Designing a minibinder against an Acinetobacter DUF3298 domain-containing protein

A binding site made mostly of β-strands poses two chemical problems at once. Exposed backbone groups need well-aligned hydrogen-bond partners, while the neighbouring mix of aromatic, small and charged side chains needs a complementary surface. Here a 94-residue minibinder faces such a site on a DUF3298 domain-containing protein from Acinetobacter, possibly just one domain of it. All structures and binding outcomes below are computed, not measured.

Target sequence: MKLSHLAVETYNDPNSLKEVVGLSFIGSSDSFHFAVPHNDIQNIKVVDANGRFMLSYHGLNVSLDEQTAKALQEKINEVKSKS

Starting binder: QDLLRLNYTLIPVFSWNRETGTGRLLILARIPGEPEPVVLEEYDPSNLTPEEADAYRRAAWRLGAIFASLGPDASPEERERALARARALVRRLQ

The two are predicted to dock like this:
């Protein structure tokens, strides 16, 4: 699965649920979506293994192209700075 | 092994292939000390349109919020209630 687009949203449920960061990764034929609690963002890792980029989160591993991996790292940094 | 008594994190994930229309919604349990998460729930909707897939994506994000409300010391009963809410939410998509 080669994912080439990142959408990020902050989701707050009016029924007193915790704030989460919604992540969407959209490729040419596949898409992949999940949410991370705001206080768990530091456990998202962007791994660069000789130009092979991956998201790693609690054992969940997703292959990313370089542009998506860099966008994800930037969004992670933004969320952390707004803590 | 009784997963309800373990301290674990619930991670909902939705994937969709627009060429086949095939979806997969997973509820993963990340158990401390285990290298890979365990699949607790799996739903495999088929023939999804883009609009239906978007509804599943929003559901996965809402499930994330439900599970984020569980503290690290959540009781087995609290976890079962969250899973029951998750199943009910998914049922409404189907």
């Amino acid at each position: 699965m080669k994912l080439s687009h990142l959408a990020v949203e902050t989701y707050n449920d009016p029924n007193s649920l915790k704030e989460v960061v919604g992540l969407s990764f959209i490729g040419s034929s596949d898409s992949f979506h999940f949410a991370v609690p705001h206080n768990d963002i530091q456990n998202i890792k962007v791994v660069d293994a000789n130009g092979r980029f991956m998201l790693s989160y609690h054992g969940l591993n997703v292959s990313l192209d370089e542009q998506t991996a860099k966008a994800l790292q930037e969004k992670i940094n933004e969320v952390k700075s707004k803590s | 092994q009784d997963l309800l008594r373990l301290n674990y994190t619930l991670i909902p994930v939705f994937s969709w292939n627009r060429e086949t229309g095939t979806g997969r919604l997973l509820i993963l349990a990340r158990i401390p000390g285990e290298p890979e998460p365990v699949v607790l729930e799996e739903y495999d909707p088929s023939n999804l349109t883009p609009e239906e897939a978007d509804a599943y994506r929003r559901a996965a994000w809402r499930l994330g919020a439900i599970f984020a409300s569980l503290g690290p010391d959540a009781s087995p009963e609290e976890r079962e209630r969250a899973l029951a809410r998750a199943r009910a939410l998914v049922r409404r998509l189907q």

At the start, the binder's first strand pairs with the target backbone at Ser31 and His33, and its first helix lies against target Tyr11, Val20 and Ala35. Mutations always refer to the binder. Each variant is made from, and compared with, the running best, which is initially the starting design.

1. What does P12T/F14S/A65P do? Predicted affinity falls sharply, and the variant has no reliable bound pose. In the starting binder, strand residue Phe14 rests on target His33, and helix residue Ala65 on target Tyr11 and Val20. Serine gives up the ring, while proline lacks the backbone NH a helix needs. Either could outweigh the change at the lightly engaged position 12.

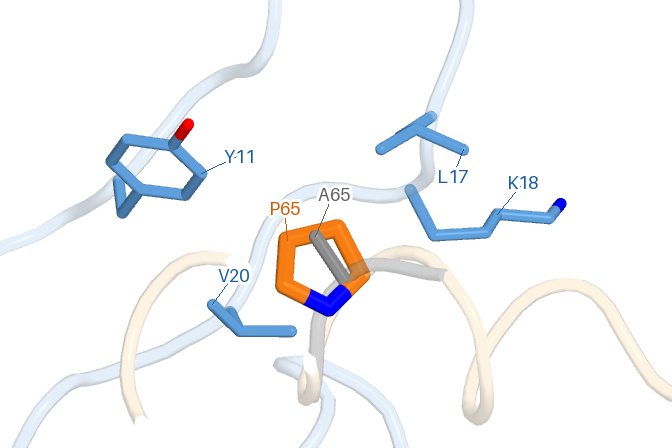
A65P laid onto the earlier pose near target Tyr11 and Val20, with the old side chain gray, the new one orange and target residues blue. In every panel, a dashed line is a polar contact in that particular model; the text counts only contacts that most of the models share.

2. How does R18L/R57S/A68N fare? The modelled interaction gets much weaker, with no convincing placement. Binder loop residue Arg18 originally meets target Ser29, while helix residues Arg57 and Ala68 meet target His33 and the Lys18/Pro37 pair, respectively. Shortening the arginines may sacrifice reach, and asparagine suits helices less than alanine.

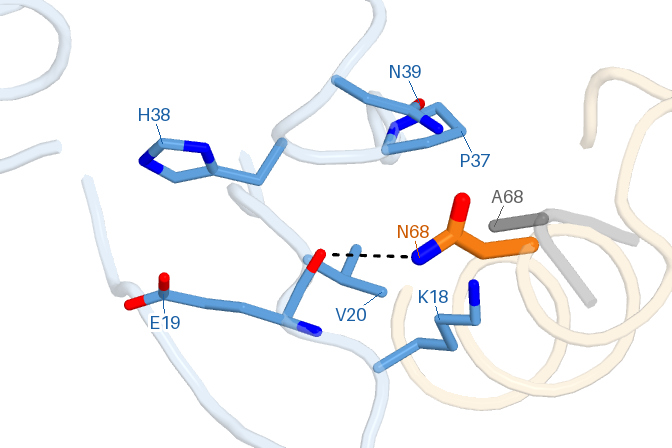
A68N near target Lys18, Val20 and Pro37.

3. What follows from I11L/N17R, both in the first strand? The variant is expected to be a far weaker binder, and its position is unresolved. Binder Ile11 normally sits against target Tyr57 and His58, and binder Asn17 hydrogen-bonds to target Asp30. Leucine lacks the β-branching that favors strands, and arginine, despite its complementary charge, may be too long to replace that bond.

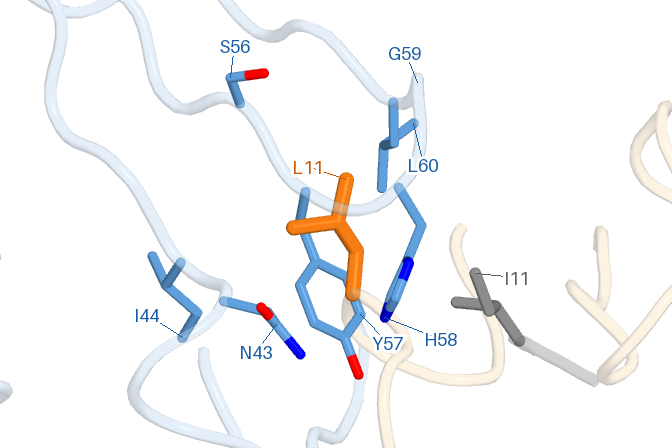
I11L laid onto the earlier pose near target Tyr57 and His58.

4. What is the effect of S15L/R30Y/W61K? It is predicted to destabilize the complex severely, leaving no trustworthy pose. The binder's Trp61 projects from the helix across target Glu9, Gly22, Leu23, Phe34 and Ala35, a surface that flexible lysine probably covers poorly. The strand mutations, beside target Phe32 and His58, could also contribute.

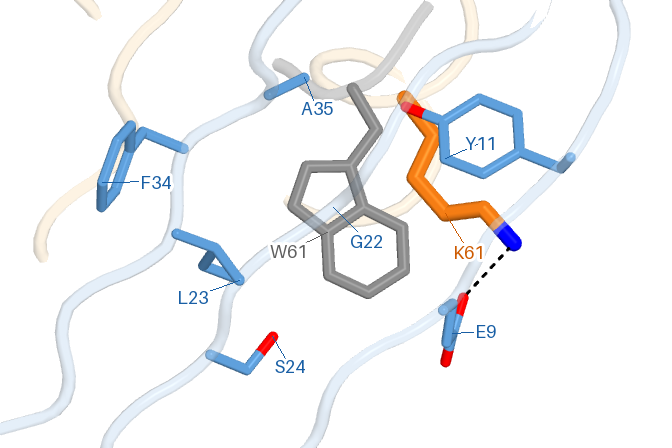
W61K near target Glu9, Gly22, Phe34 and Ala35.

5. What happens with P12I/A65E? Predicted affinity drops steeply. Binder Ile12, which unlike proline has a backbone NH, gains a main-chain hydrogen bond with target Ala35. However, binder Glu65 keeps only target Tyr11, losing Val20, and binder Trp61 loses target Leu23 and Phe34, including its hydrogen bond. A charged side chain on this partly nonpolar patch may shift the helix.

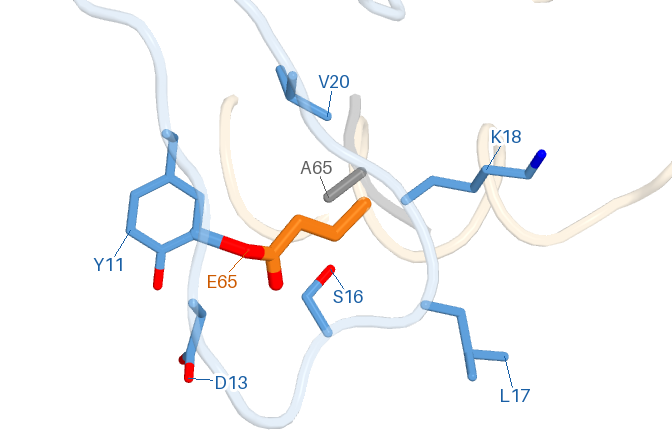
A65E near target Tyr11, Asp13 and Val20.

6. How does the helix respond to R57Y/S69D? The modelled interaction weakens greatly, and no dependable pose emerges. Tyrosine replaces the binder arginine that lies on target His33, removing a positive charge near target Glu9. Aspartate adds a negative charge where the binder only grazes target Ser16 to Lys18. Both changes may suit a face bearing acidic residues poorly.

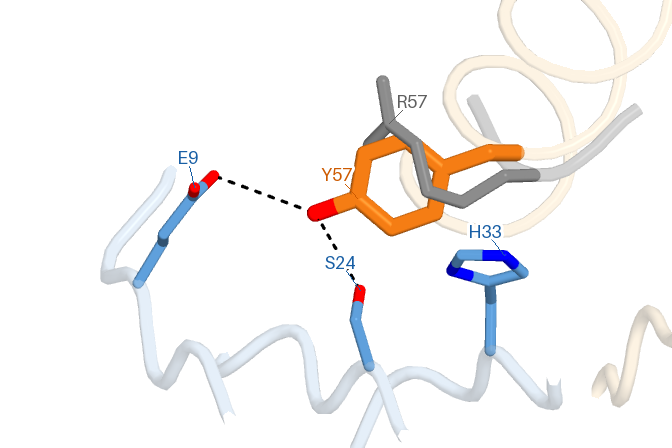
R57Y near target Glu9, Ser24 and His33.

7. Where does V13Y/G64L lead? A much weaker binder is expected, with an uncertain orientation. Binder strand residue Val13 sits against target Phe32 and Phe34, while helix residue Gly64 just brushes target Val20 and Ala35. Both replacements are far larger and may hold the surfaces apart.

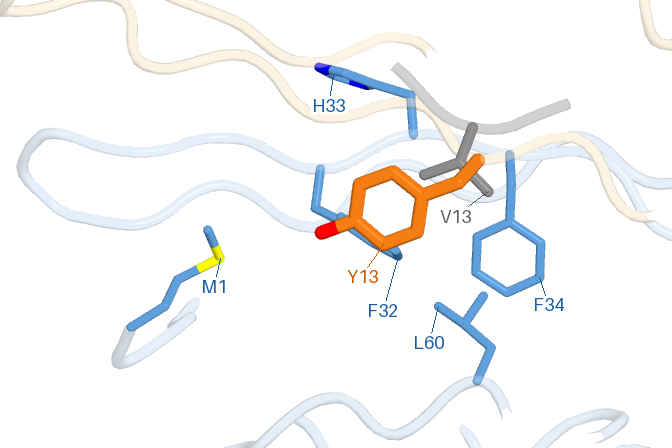
V13Y laid onto the earlier pose near target Phe32 and Phe34.

8. What about V13W/W61M/A68Q? Predicted affinity falls a long way, and the binder finds no credible pose. Tryptophan and glutamine add bulk against target Phe32/Phe34 and Lys18/Pro37, respectively. Methionine keeps position 61 nonpolar but lacks both the ring and the donor that bonds to the target's Phe34 backbone. Their separate effects cannot be untangled.

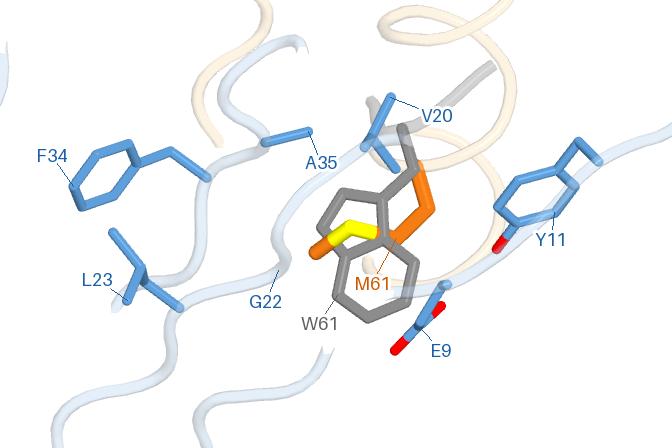
W61M near target Gly22, Leu23, Phe34 and Ala35.

9. How does V13A/A65E compare? This pair is predicted to destabilize the complex greatly, with no clear bound arrangement. Alanine offers the target's Phe32 and Phe34 less surface than valine. Glutamate again lands by target Tyr11 and Val20, near the like-charged Asp13. Its second appearance strengthens the suspicion against it, although it is never tested alone.

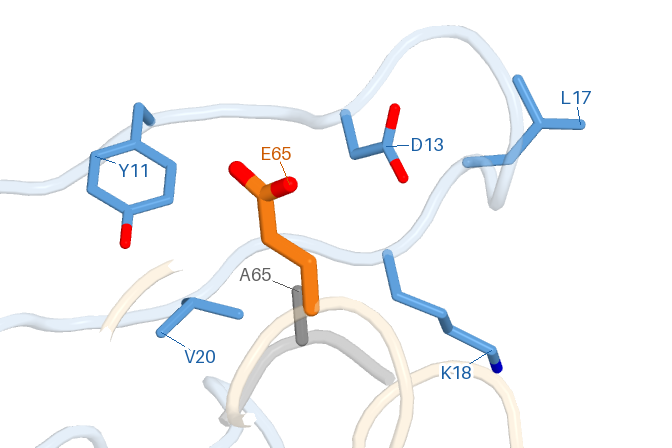
A65E near target Tyr11, Asp13 and Val20.

10. What comes of N17T/G64M/A68M? The modelled interaction becomes far weaker, and the pose is indeterminate. Threonine may not reach target Asp30 as the binder's strand asparagine does. The methionines put long side chains on successive helix turns facing target Ala35 and Pro37, where there may be little room.

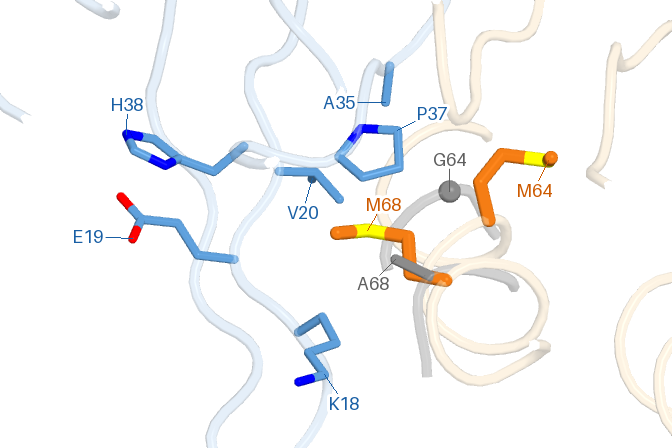
G64M and A68M laid onto the earlier pose near target Val20, Ala35 and Pro37.

11. What does V13I/A60Y change? The variant is expected to bind much more weakly and cannot be placed reliably. Isoleucine only slightly enlarges the binder's contact with target Phe32 and Phe34, and helix residue Ala60 has no persistent target partner. Crowding by tyrosine is conceivable, but the contacts do not explain the result.

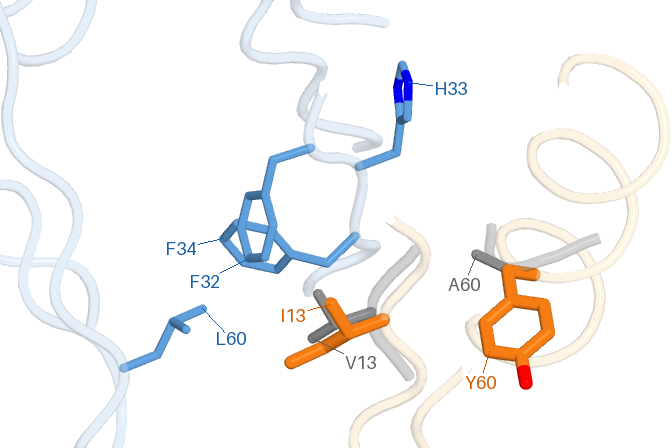
V13I and A60Y near target Phe32, His33 and Phe34.

12. What is the result of F14W/W61Y/G64A? Predicted affinity rises, and this variant becomes the running best. Binder Trp14 preserves the backbone pairing and packing with target His33. Binder Tyr61 gives up target Leu23 and the bond to the Phe34 backbone, but keeps the other packing, adds target Tyr11 and hydrogen-bonds to target Ser24. Binder Ala64 now rests on target Ala35 and should steady the helix better than glycine. Any of these may contribute.

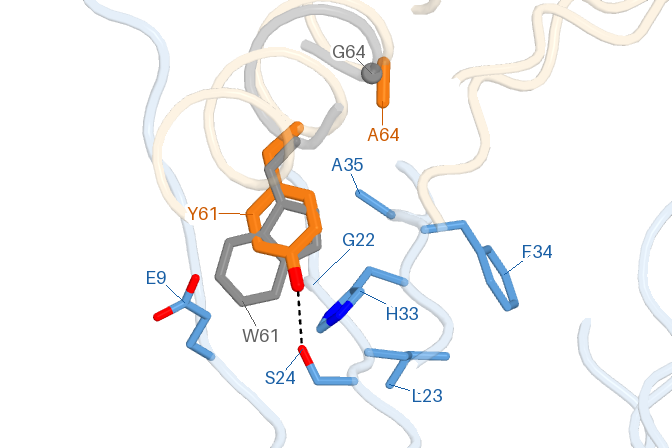
W61Y and G64A near target Gly22, Ser24, Phe34 and Ala35.

13. How does S15L/A64I perform? It is predicted to destabilize the complex heavily, and no firm pose remains. In the running best, binder strand residue Ser15 touches target Phe32, and binder Ala64 touches target Ala35. Both spaces may be too tight for these branched replacements, and isoleucine is also less suited to a helix.

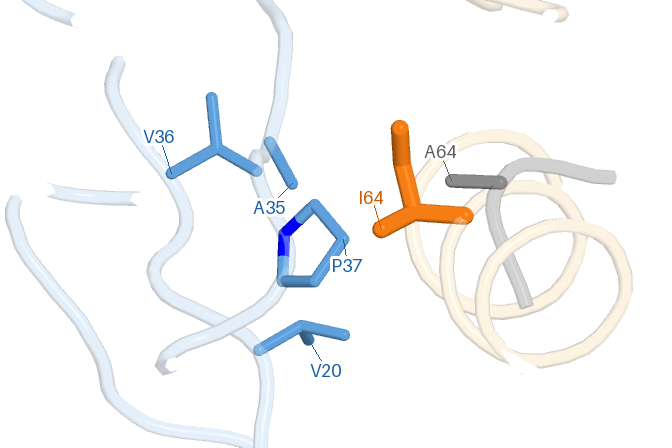
A64I near target Val20, Ala35 and Pro37.

14. What does W14H/R62N/A64N bring? The modelled interaction is much weaker, with no well-defined complex. Histidine offers a smaller ring to target His33. In the helix, one asparagine shortens the side chain lying on target Tyr11, and the other puts a polar amide against target Ala35. Each plausibly costs packing.

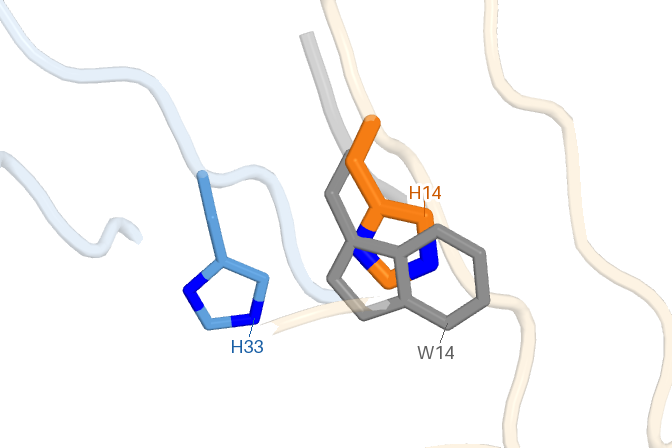
W14H beside target His33.

15. What happens under L28I/A64V? Predicted affinity falls substantially. Binder Val64 reaches target Val20, Val36 and Pro37 as well as Ala35, yet binder Tyr61 loses its bond to target Ser24 and its packing on Phe34. Second-strand position 28 loses target Leu60, and binder Arg18 stops packing on target Ser29. Valine may act as a wedge, gaining local contacts at its neighbours' expense.

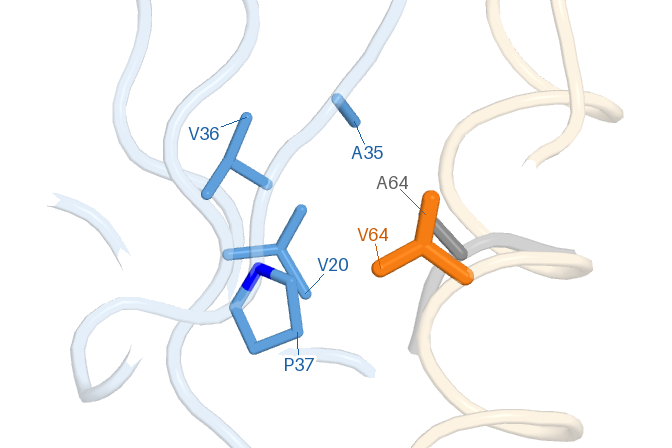
A64V near target Val20, Ala35, Val36 and Pro37.

16. How does T9R/L28H/A64L turn out? A far weaker binder is expected. Binder strand residue Arg9 gains a salt bridge with target Asp40 and a hydrogen bond to His58, binder Arg30 picks up target Gly59, and binder Leu64 spreads over the same patch as valine. Meanwhile, binder positions 28 and 11 lose target Leu60 and His58, respectively. The gains may come with strain, though the contacts alone do not account for so large a drop.

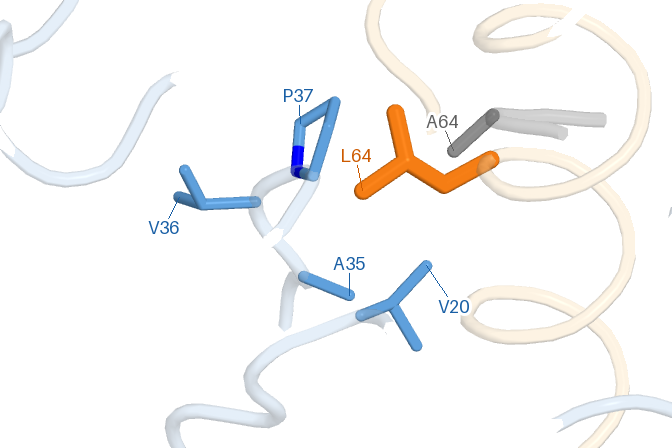
A64L near target Val20, Ala35, Val36 and Pro37.

17. What is the effect of W16Y/R30K? The modelled interaction gets stronger, and both mutations join the running best. Binder Tyr16 keeps the first strand's backbone bond with target Ser31, and second-strand Lys30 lies on target His58 as arginine did. Aromatic character and positive charge survive in smaller side chains, but the unchanged contacts leave the gain unexplained.

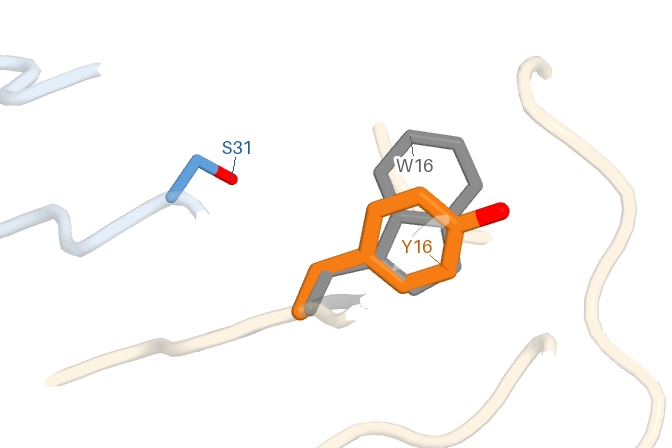
W16Y beside target Ser31.

18. Where does L28E/K30R/Y61F leave the design? Predicted affinity falls markedly. Binder Phe61 lacks the hydroxyl that bonds to target Ser24 and also loses target Glu9, Phe34 and Ala35, keeping Gly22 and Tyr11, with a new backbone hydrogen bond to the latter. Binder Arg30 adds target Gly59 and Leu60, while binder Glu28 has no lasting partner and binder Arg62 loses its salt bridge with target Asp13. These and other shifts suggest the binder reseats itself, perhaps for want of the hydroxyl, though the other mutations may share responsibility.

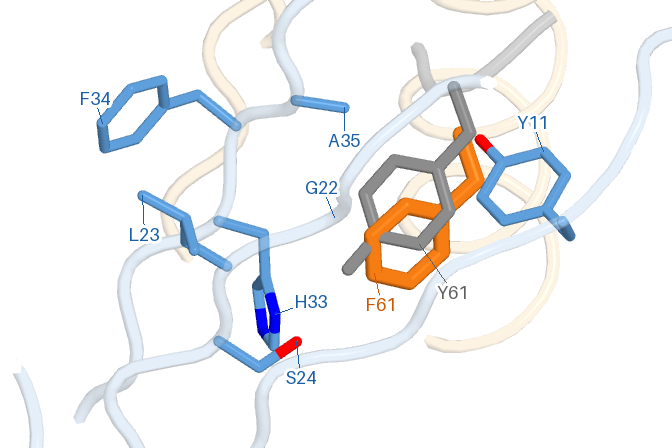
Y61F near target Tyr11, Gly22, Ser24 and Phe34.

19. What does S15Q/T22R do? Predicted affinity is essentially unchanged, so the running best stays. Binder Gln15 lies on target Phe32 as serine did, and second-strand position 22 has no steady contact before or after. Binder Asn17 loses its bond to target Asp30 without an evident net cost. Position 15 can therefore accept a longer polar side chain, at least in this combination.

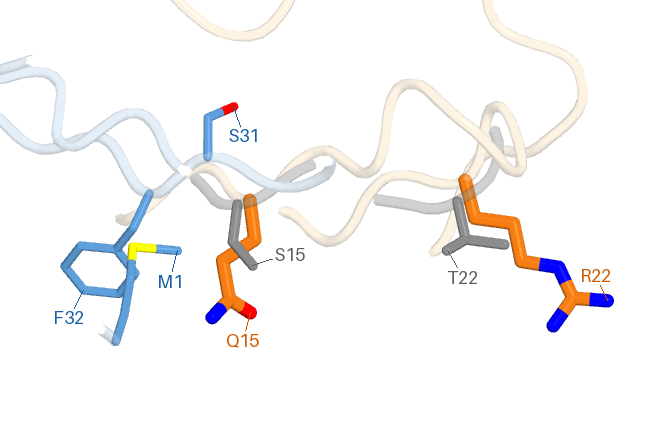
S15Q and T22R, with target Met1, Ser31 and Phe32.

The overall best is variant 17, which carries F14W/W16Y/R30K/W61Y/G64A. It is expected to be a much stronger binder than the starting design, and its interface is modelled with confidence.

Final binder: QDLLRLNYTLIPVWSYNRETGTGRLLILAKIPGEPEPVVLEEYDPSNLTPEEADAYRRAAYRLAAIFASLGPDASPEERERALARARALVRRLQ

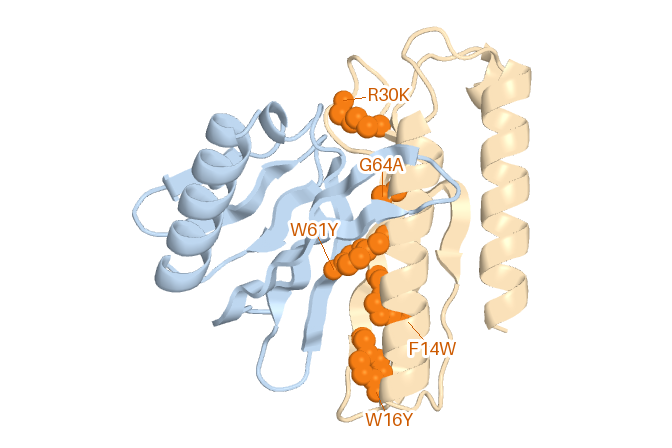
The whole final complex, with the target pale blue, the binder pale orange and side chains that differ from the start as orange spheres.

What does this target want? The predictions favor a binder strand and loop whose positions 14, 16 and 18 pair with the target backbone at His33, Ser31 and Ser29. Aromatic residues suit binder positions 14 and 16, with Ile11 on target Tyr57 and His58, Val13 on target Phe32, and Lys30 on target His58.

On the binder helix, they favor Tyr61, whose ring covers target Gly22, Phe34 and Ala35 while its hydroxyl reaches Ser24. Binder Arg57 and Arg62 complement target Glu9 and Asp13, and alanines suit positions 64, 65 and 68.

The predictions argue against anything larger than alanine at binder position 64, proline or glutamate at 65, replacing Val13, or removing the ring or hydrogen-bond donor at 61. Since every variant combines mutations, these preferences are inferences. Overall, the modelled site favors a close fit with hydrogen-bond partners in place over extra bulk.